The binder covered a mostly strand-and-loop surface of an RNA-binding protein from Pseudodesulfovibrio sp., reaching from the target's N-terminal tail across a patch of nonpolar side chains to a short helix. The target sequence may represent just one domain of the protein.

Target: MPIPRIAISIRQPWAALVVLGLKDIENRTWKIPQRRIGWRVLIHAGKEIDANALSHARQPLNQAAADLATAKGIAPETYWRLARRWPQAFELGAIVGSVVLLGCTEGSISPWANQTPGIRHWRLVSALPLDKVRPCAGALGFFDPNKPPRFAERQGALV

Starting design, an 85-residue minibinder: MSENLTKEEKKEIIKRIIRNQLDFLAAGGNIYAEDFPLSPKKSKKLDDLYKKLVKKYIKKLENGEDVITPEIVKKIDEAYKKVFK

Predicted complex (target, then binder):
């Protein structure tokens, strides 16, 4: 009974924060399809870094590092390593880990939740980073990293 | 979105969470496991645990509890560890 091999692309630095369990909300303009809720999905780090995220991510990263040091015993060094080598420390164009999609809401009070009206807050749990990332082309929406993406389906998924 | 799910949709989500998480744990936490052979004994224990957890969480859902929360995955992990120590 293999785990389904479907992926979703997230730009760095957000992909790293997600697979490390620091960011438990993914912000999208669209809902998780109901058939995908409850799946463990692969997280693909896109080829481009979200340059505007550098200022927005540093404050939540510092908060997440403090929370982890207190609750989980994870060394703050991991997060200072990211901060010192930002953005060169991030893997790009690769599967970097996985999460479970728990559901989707509006009005999350998480500091990771974008409060812009219409933004859907995807609830992510059970994050697992890969020890060795897997280079892989990205695609829009949910995709199988072992199959070529459908051109028409991709255009219809994004506007 | 989750707030507008029918009871039947919630039951299917609960089953899906439990099945996927138990299979993930049985594969040693390997997200690429396409084939993870189980001994007949381990396979039966896993199926029995699946059925037990489904029954438990469907009952909780029927009693009006919000069971589709981050805690469900943690509880599945704990139950797995108790059975497969």
């Amino acid at each position: 009974m293999p785990i389904p091999r479907i992926a979703i692309s997230i730009r760095q630095p957000w992909a790293a924060l997600v697979v490390l369990g620091l960011k438990d909300i993914e912000n999208r303009t669209w809902k998780i399809p109901q058939r995908r809720i409850g799946w463990r999905v692969l997280i693909h780090a896109g080829k481009e870094i979200d340059a505007n995220a550098l200022s927005h991510a540093r404050q939540p990263l510092n908060q997440a590092a403090a929370d982890l040091a207190t609750a989980k015993g994870i060394a703050p060094e991991t997060y200072w390593r990211l901060a010192r080598r930002w953005p060169q420390a991030f893997e790009l164009g690769a599967i970097v880990g996985s999460v479970v999609l728990l559901g989707c809401t509006e009005g999350s009070i998480s500091p990771w939740a974008n409060q812009t009206p219409g933004i859907r807050h995807w609830r992510l749990v059970s994050a697992l980073p890969l020890d060795k990332v897997r280079p892989c082309a990205g695609a829009l929406g949910f995709f199988d990293p072992n199959k070529p993406p459908r051109f028409a389906e991709r255009q219809g998924a994004l506007v | 979105m989750s707030e507008n799910l029918t009871k039947e949709e919630k039951k299917e989500i609960i089953k899906r969470i439990i099945r996927n998480q138990l299979d993930f744990l049985a594969a040693g936490g390997n997200i690429y496991a396409e084939d993870f052979p189980l001994s007949p004994k381990k396979s039966k224990k896993l199926d029995d645990l699946y059925k037990k957890l489904v029954k438990k969480y469907i009952k909780k859902l029927e009693n009006g509890e919000d069971v589709i929360t981050p805690e469900i995955v943690k509880k599945i992990d704990e139950a797995y560890k108790k059975v497969f120590k």

All structures and outcomes here were predicted computationally, and none was tested by experiment.

At the start, binder helix 1 lay along target residues Q34 to R40. The loop after it reached the target's tail and its L42 and L130, while binder I68 and P70, around the start of helix 3, rested on target L102. Each mutant was made from, and compared with, the best design so far, called the working design.

## Mutant 1

Replacing I with L at position 31 and I with T at position 68 weakened predicted binding. Binder L31 kept target L42 and S98 but traded L130 for R40, and the smaller, polar T68 only grazed target L102. Both loops gave up a contact with a leucine, so either could have been responsible.

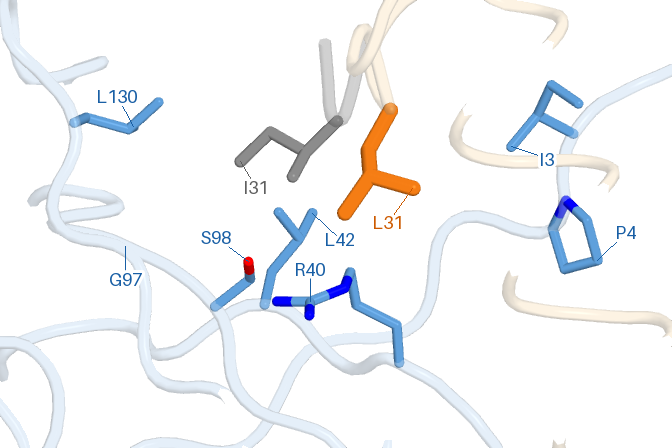
I to L at position 31, with the old side chain gray, the new one orange and target residues, including R40, L42, S98 and L130, blue. These views use one predicted model apiece and draw its polar contacts as dashes; a bond that most other predictions lack is treated as absent in the text.

## Mutant 2

Within helix 1, I to T at position 13 left predicted affinity about the same, and the starting design was kept. Threonine barely reached target I37, on which isoleucine had rested, and the salt bridge from binder E34 to target R5 disappeared. Neither contact seemed essential.

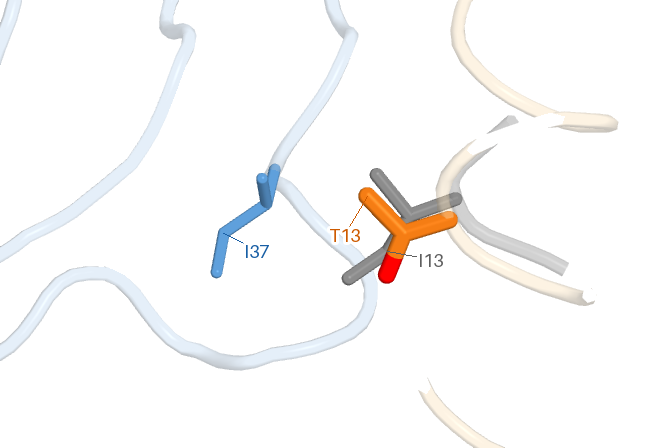
I to T at position 13, beside target I37.

## Mutant 3

For modelled binding, R to E at position 16, I to Y at position 31 and P to V at position 70 were strongly detrimental. The binder could no longer be placed reliably, leaving no new contacts to interpret. Binder R16 had donated hydrogen bonds to the backbone of target Q34 and I37, which a glutamate side chain cannot do, but the other replacements may also have mattered.

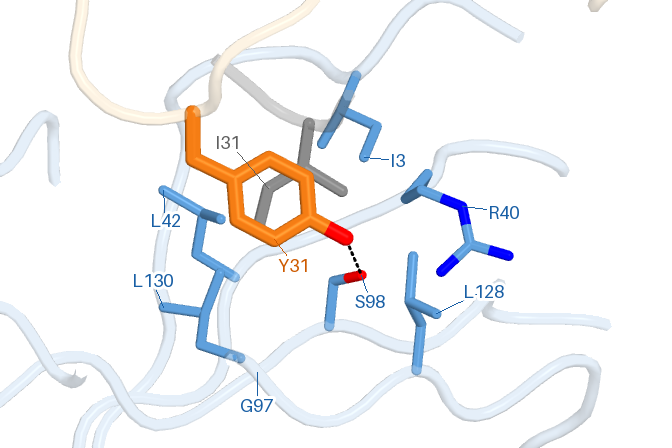
I to Y at position 31, with target R40, L42, S98 and L130.

## Mutant 4

The consequence of R to Y at position 16 alone was much weaker predicted binding. Again no dependable pose emerged. Besides its hydrogen bonds, the arginine had lain against target R35 and W39, and a rigid aromatic ring probably could not reproduce that arrangement.

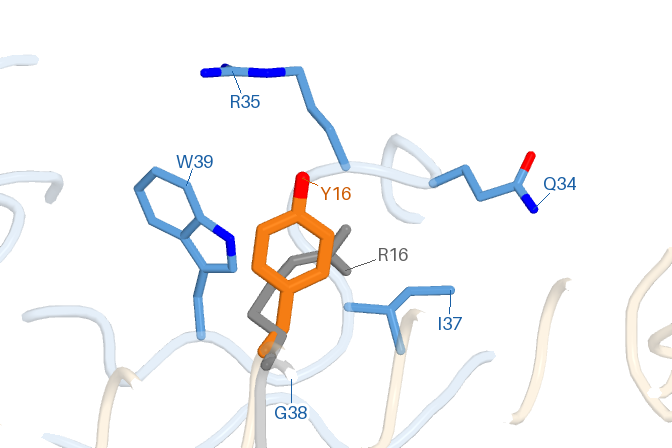
R to Y at position 16, with target Q34, R35, I37 and W39.

## Mutant 5

In the loop after helix 1, F to L at position 36 increased predicted affinity. Phenylalanine had touched target M1, whereas leucine settled on target I3. Binder V73 gained target S126, while binder I31 lost target S98 and binder E34 lost its salt bridge. The smaller aliphatic side chain may have seated the loop better against the tail. This became the working design.

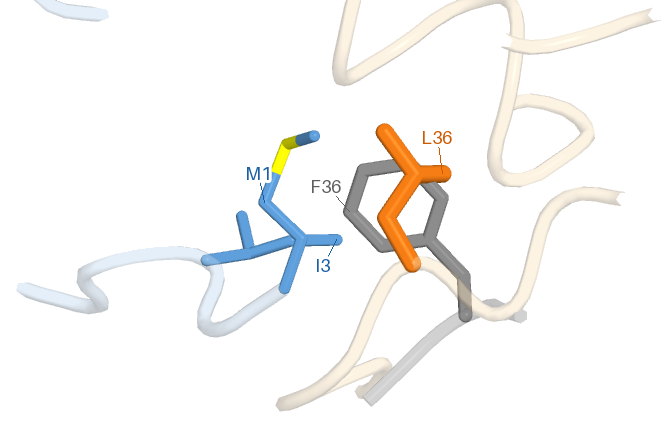
F to L at position 36, with target M1 and I3 and the old binder overlaid on the new pose.

## Mutant 6

As far as predicted binding went, I to V at position 17 with P to L at position 70 was detrimental. Binder V17 still met target G38, but L70 held only target V125, losing L102. Binder R16 also left target W39. Proline's compact ring may have fitted better, although the two replacements were not separated.

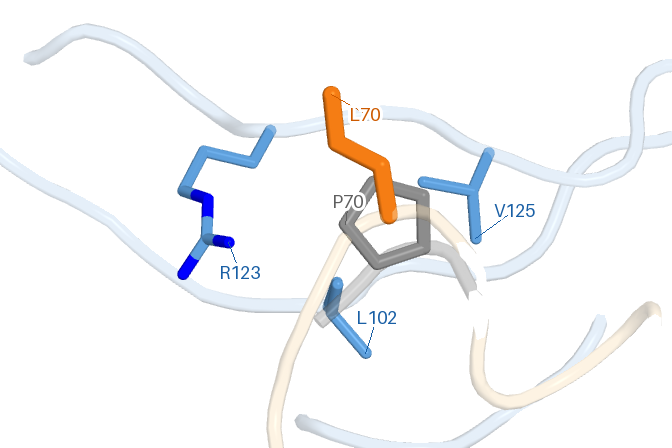
P to L at position 70, with target L102, R123 and V125.

## Mutant 7

Together, I to L at position 17, I to P at position 31 and E to K at position 34 strengthened predicted binding. Binder L17 reached target L102 as well as G38. P31 preserved a backbone hydrogen bond to target R5 and contact with target L42 and L130, while K34 found no lasting partner.

Elsewhere, binder N20 bonded to the backbone of target G38 and binder Y32 gained target L42, though contacts with target W39 and S126 were lost. Leucine's extra reach was a plausible but unisolated contributor. All three replacements were carried forward.

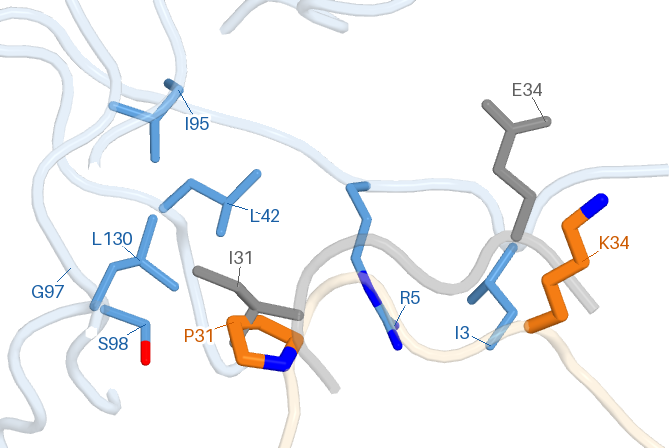
I to P at position 31 and E to K at position 34, with target I3, R5, L42 and L130.

## Mutant 8

Within the binder, M to Q at position 1 and F to N at position 24 decreased predicted affinity. The binder's first residue only skimmed the target in either form. In helix 1, N24 kept target R40 but lost L128, and binder N20 lost its hydrogen bond. Removing the ring's nonpolar surface seemed the likelier cause.

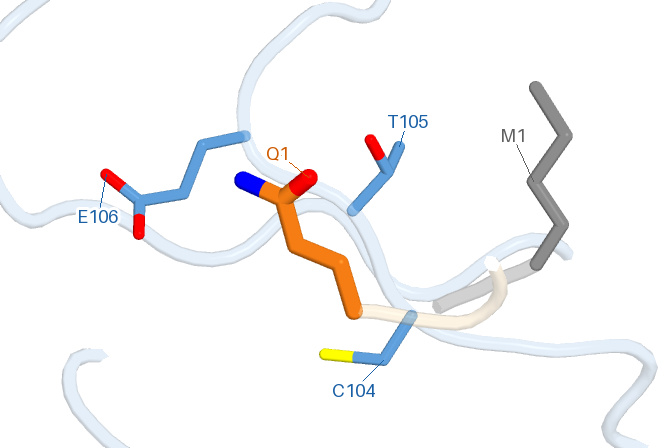
M to Q at position 1, with target C104, T105 and E106 and the old binder overlaid on the new pose.

## Mutant 9

For computed binding, Q to S at position 21 with F to Y at position 24 was unfavorable. Serine lost the faint contacts of binder Q21, and Y24 touched target R40 without L128. Since asparagine had lost the same contact, this spot may have preferred a fully nonpolar ring.

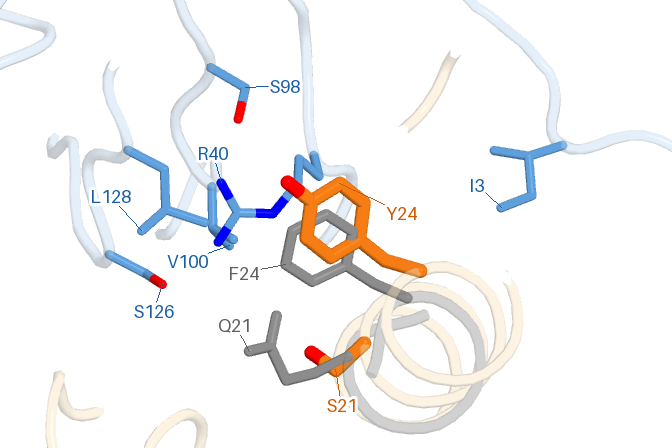
F to Y at position 24 and Q to S at position 21, with target R40, V100, S126 and L128.

## Mutant 10

Changing N to W at position 20, in helix 1, weakened predicted binding. Tryptophan spread over target M1, P4 and W39 but gave up the hydrogen bond to the backbone of target G38. More contact surface apparently did not compensate for losing a small, well-placed polar group.

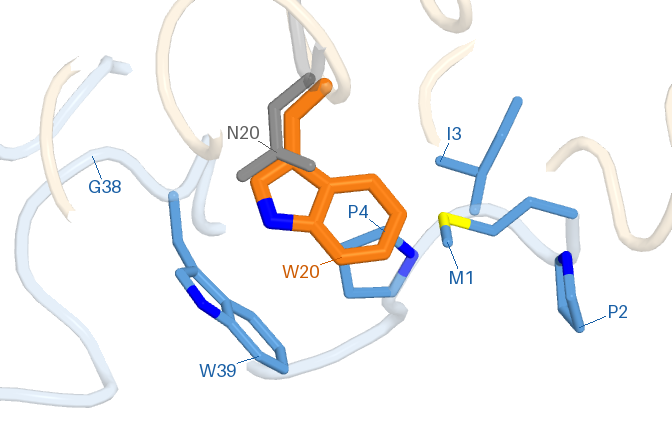
N to W at position 20, with target M1, P4, G38 and W39.

## Mutant 11

The pairing of M to W at position 1 and P to I at position 70 lowered expected affinity. Binder W1 gained a firmer seat on target G103 and T105, while I70 kept target V125 and exchanged L102 for R123. As in mutant 6, replacing the proline cost the L102 contact, which may have outweighed any gain.

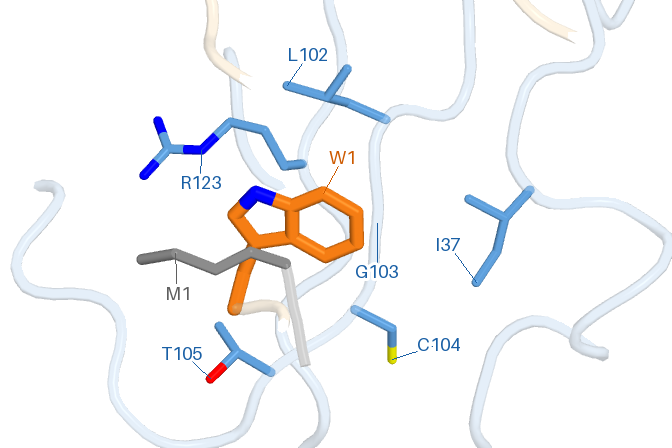
M to W at position 1, with target G103, C104 and T105.

## Mutant 12

In terms of predicted binding, L to I at position 17, P to K at position 31 and T to N at position 69 were roughly neutral. Binder I17 lost target L102, K31 had no stable contact, and N69 remained peripheral. The pose shifted, and binder L38 formed a backbone-to-backbone hydrogen bond with target I3, perhaps offsetting the losses. The working design was unchanged.

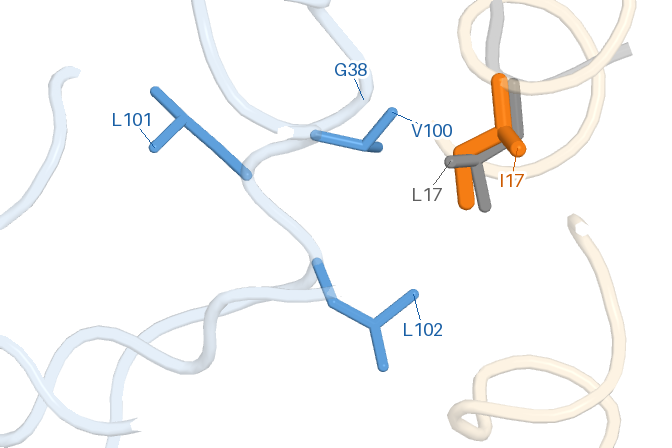
L to I at position 17, with target G38, V100 and L102.

## Mutant 13

The consequence of R to N at position 16 and Y to L at position 32 was stronger predicted binding. Binder N16 hydrogen-bonded to the target backbone at R35 and I37, where arginine had used Q34 and I37, and lay against target G38 and W39. In the loop, L32 retained target L42, L130 and R134 but released I95.

New backbone hydrogen bonds joined binder E9 to target Q34 and binder K34 to target I3, while binder N20 traded its bond to target G38 for contact with W39. The short amide may have done arginine's job while letting the helix settle differently, though credit could not be divided. Both replacements entered the working design.

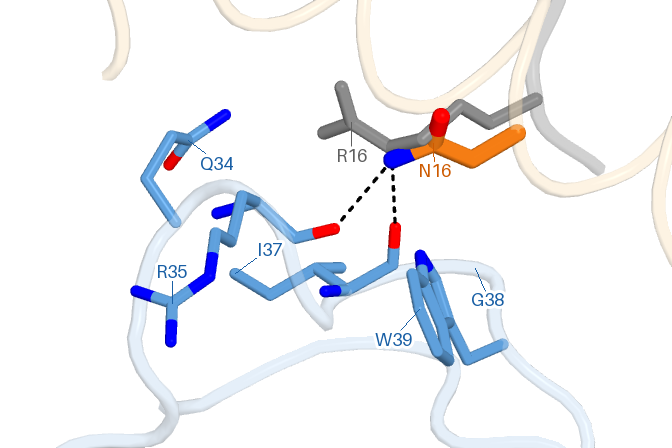
R to N at position 16, with target Q34, R35, I37, G38 and W39.

## Mutant 14

Within the binder's loops, E to D at position 3, P to K at position 31 and D to Y at position 35 did not appreciably alter predicted affinity. The shorter D3 lost a salt bridge to target K31, and Y35 found no steady partner. Binder K31 exchanged proline's packing for a backbone hydrogen bond to target R134. New contacts from binder F24 to target I3 and P4 may have compensated. The mutant was not retained.

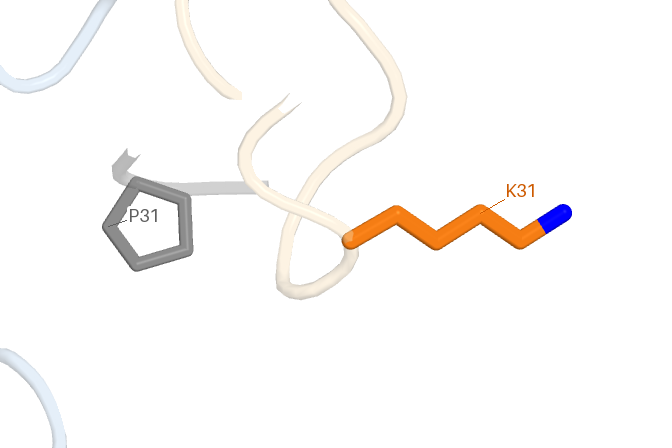
P to K at position 31, with the old binder overlaid on the new pose and no target residue near enough to draw.

## Mutant 15

As far as modelled binding went, F to M at position 84 was neutral, and it was not adopted. Neither side chain engaged the target from this end of helix 3, which probably explained the indifference. Binder V73 lost target S126 at no evident cost.

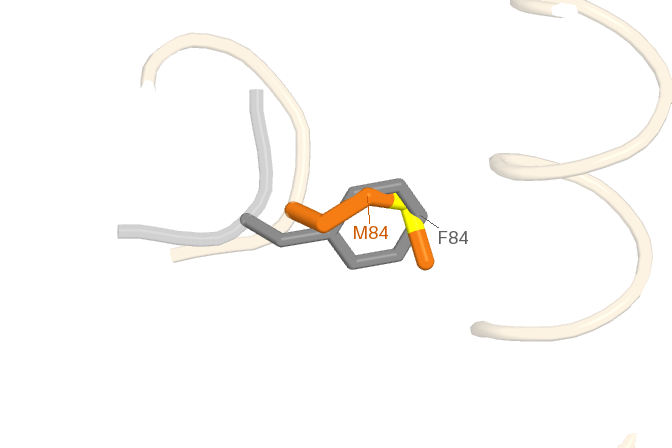
F to M at position 84, with no target residue near enough to draw.

## Mutant 16

Combining L to K at position 17, K to R at position 34 and P to L at position 70 greatly weakened predicted binding. The binder's placement became too uncertain for contacts to explain the result. Binder L17 and P70 had both covered target L102, so adding a charge beside that leucine while removing the proline was a possible cause.

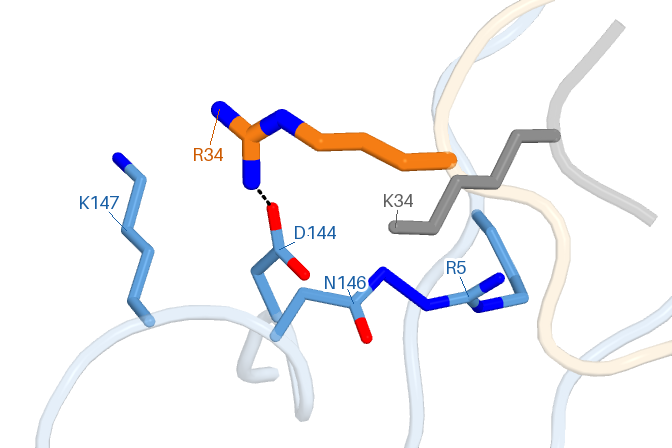
K to R at position 34, with target R5, D144, N146 and K147.

## Mutant 17

In the binder, N to Q at position 16, N to F at position 20 and D to K at position 35 sharply decreased predicted affinity. In a shifted pose, Q16 lost asparagine's hydrogen bonds, as did binder E9 its bond to target Q34 and binder Q21 its bond to target R40. F20 still touched target W39, and K35 met target P2. Glutamine's extra methylene may have misplaced the amide, although added bulk at position 20 had also been unfavorable in mutant 10.

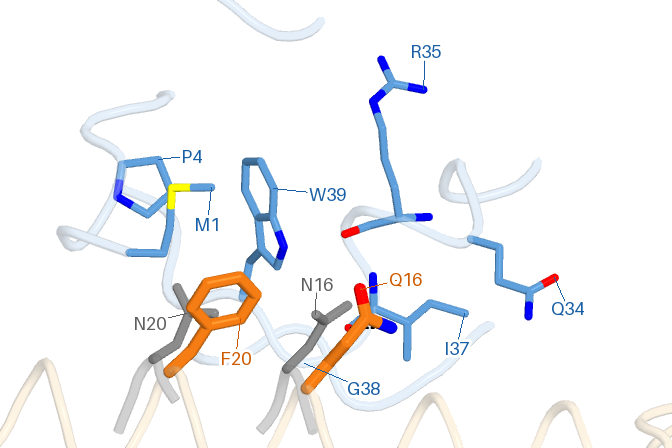
N to Q at position 16 and N to F at position 20, with target R35, I37, G38 and W39.

## Mutant 18

For predicted binding, N to M at position 16, F to D at position 24 and P to I at position 70 were severely detrimental. No trustworthy pose remained, so blame could not be assigned. Methionine could not donate asparagine's side-chain hydrogen bonds, aspartate put a charge where a ring had covered target L128, and isoleucine removed the proline that had rested on target L102.

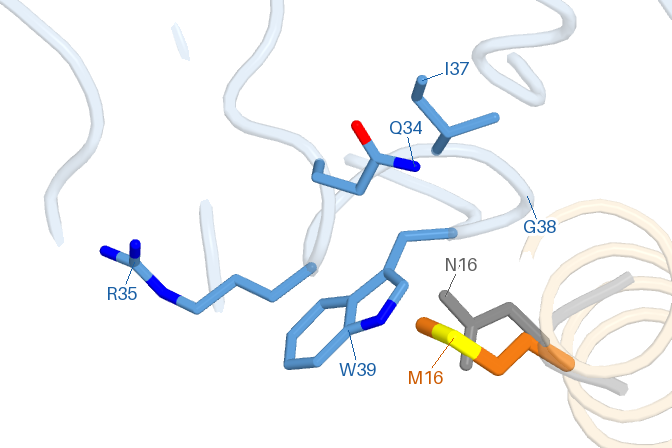
N to M at position 16, with target R35, I37, G38 and W39.

## What the predictions favored

Mutant 13 was the best design overall, with far better predicted binding than the start and a confidently modelled interface. It carried N16, L17, P31, L32, K34 and L36, accumulated through mutants 5, 7 and 13.

Final design: MSENLTKEEKKEIIKNLIRNQLDFLAAGGNPLAKDLPLSPKKSKKLDDLYKKLVKKYIKKLENGEDVITPEIVKKIDEAYKKVFK

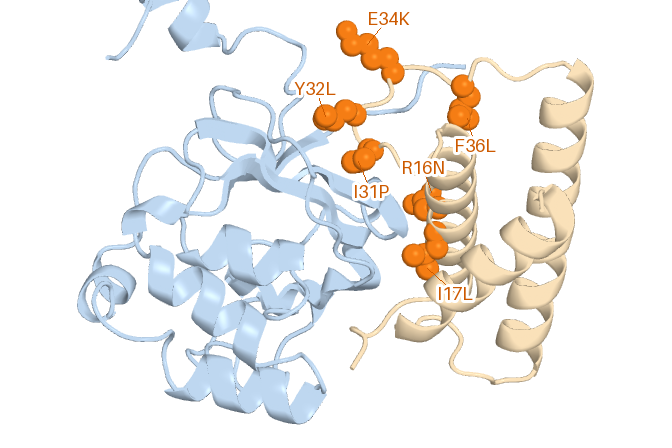
The final complex, with the target pale blue, the binder pale orange and side chains that differ from the start as orange spheres.

The predictions favored a side chain at binder position 16 able to hydrogen-bond to the target backbone between Q34 and I37. Arginine and asparagine both served. Tyrosine alone was very costly, as were combinations containing glutamate, glutamine or methionine. Nearby, position 20 did better with asparagine than with a large aromatic.

Around that polar anchor, the favored binder residues were nonpolar: L17 and P70 on target L102, F24 on target R40 and L128, P31 and L32 on target L42 and L130, and L36 on target I3. Of these, only L36 was tested in isolation, and position 31 tolerated lysine when other contacts rearranged. The loop also held the target's tail through backbone hydrogen bonds, whereas the salt bridges appeared dispensable.

The changes to avoid, on these predictions, were removing the hydrogen bonds at position 16, adding bulk at position 20 and, judging only from combined replacements, making position 24 polar or giving up the proline at position 70.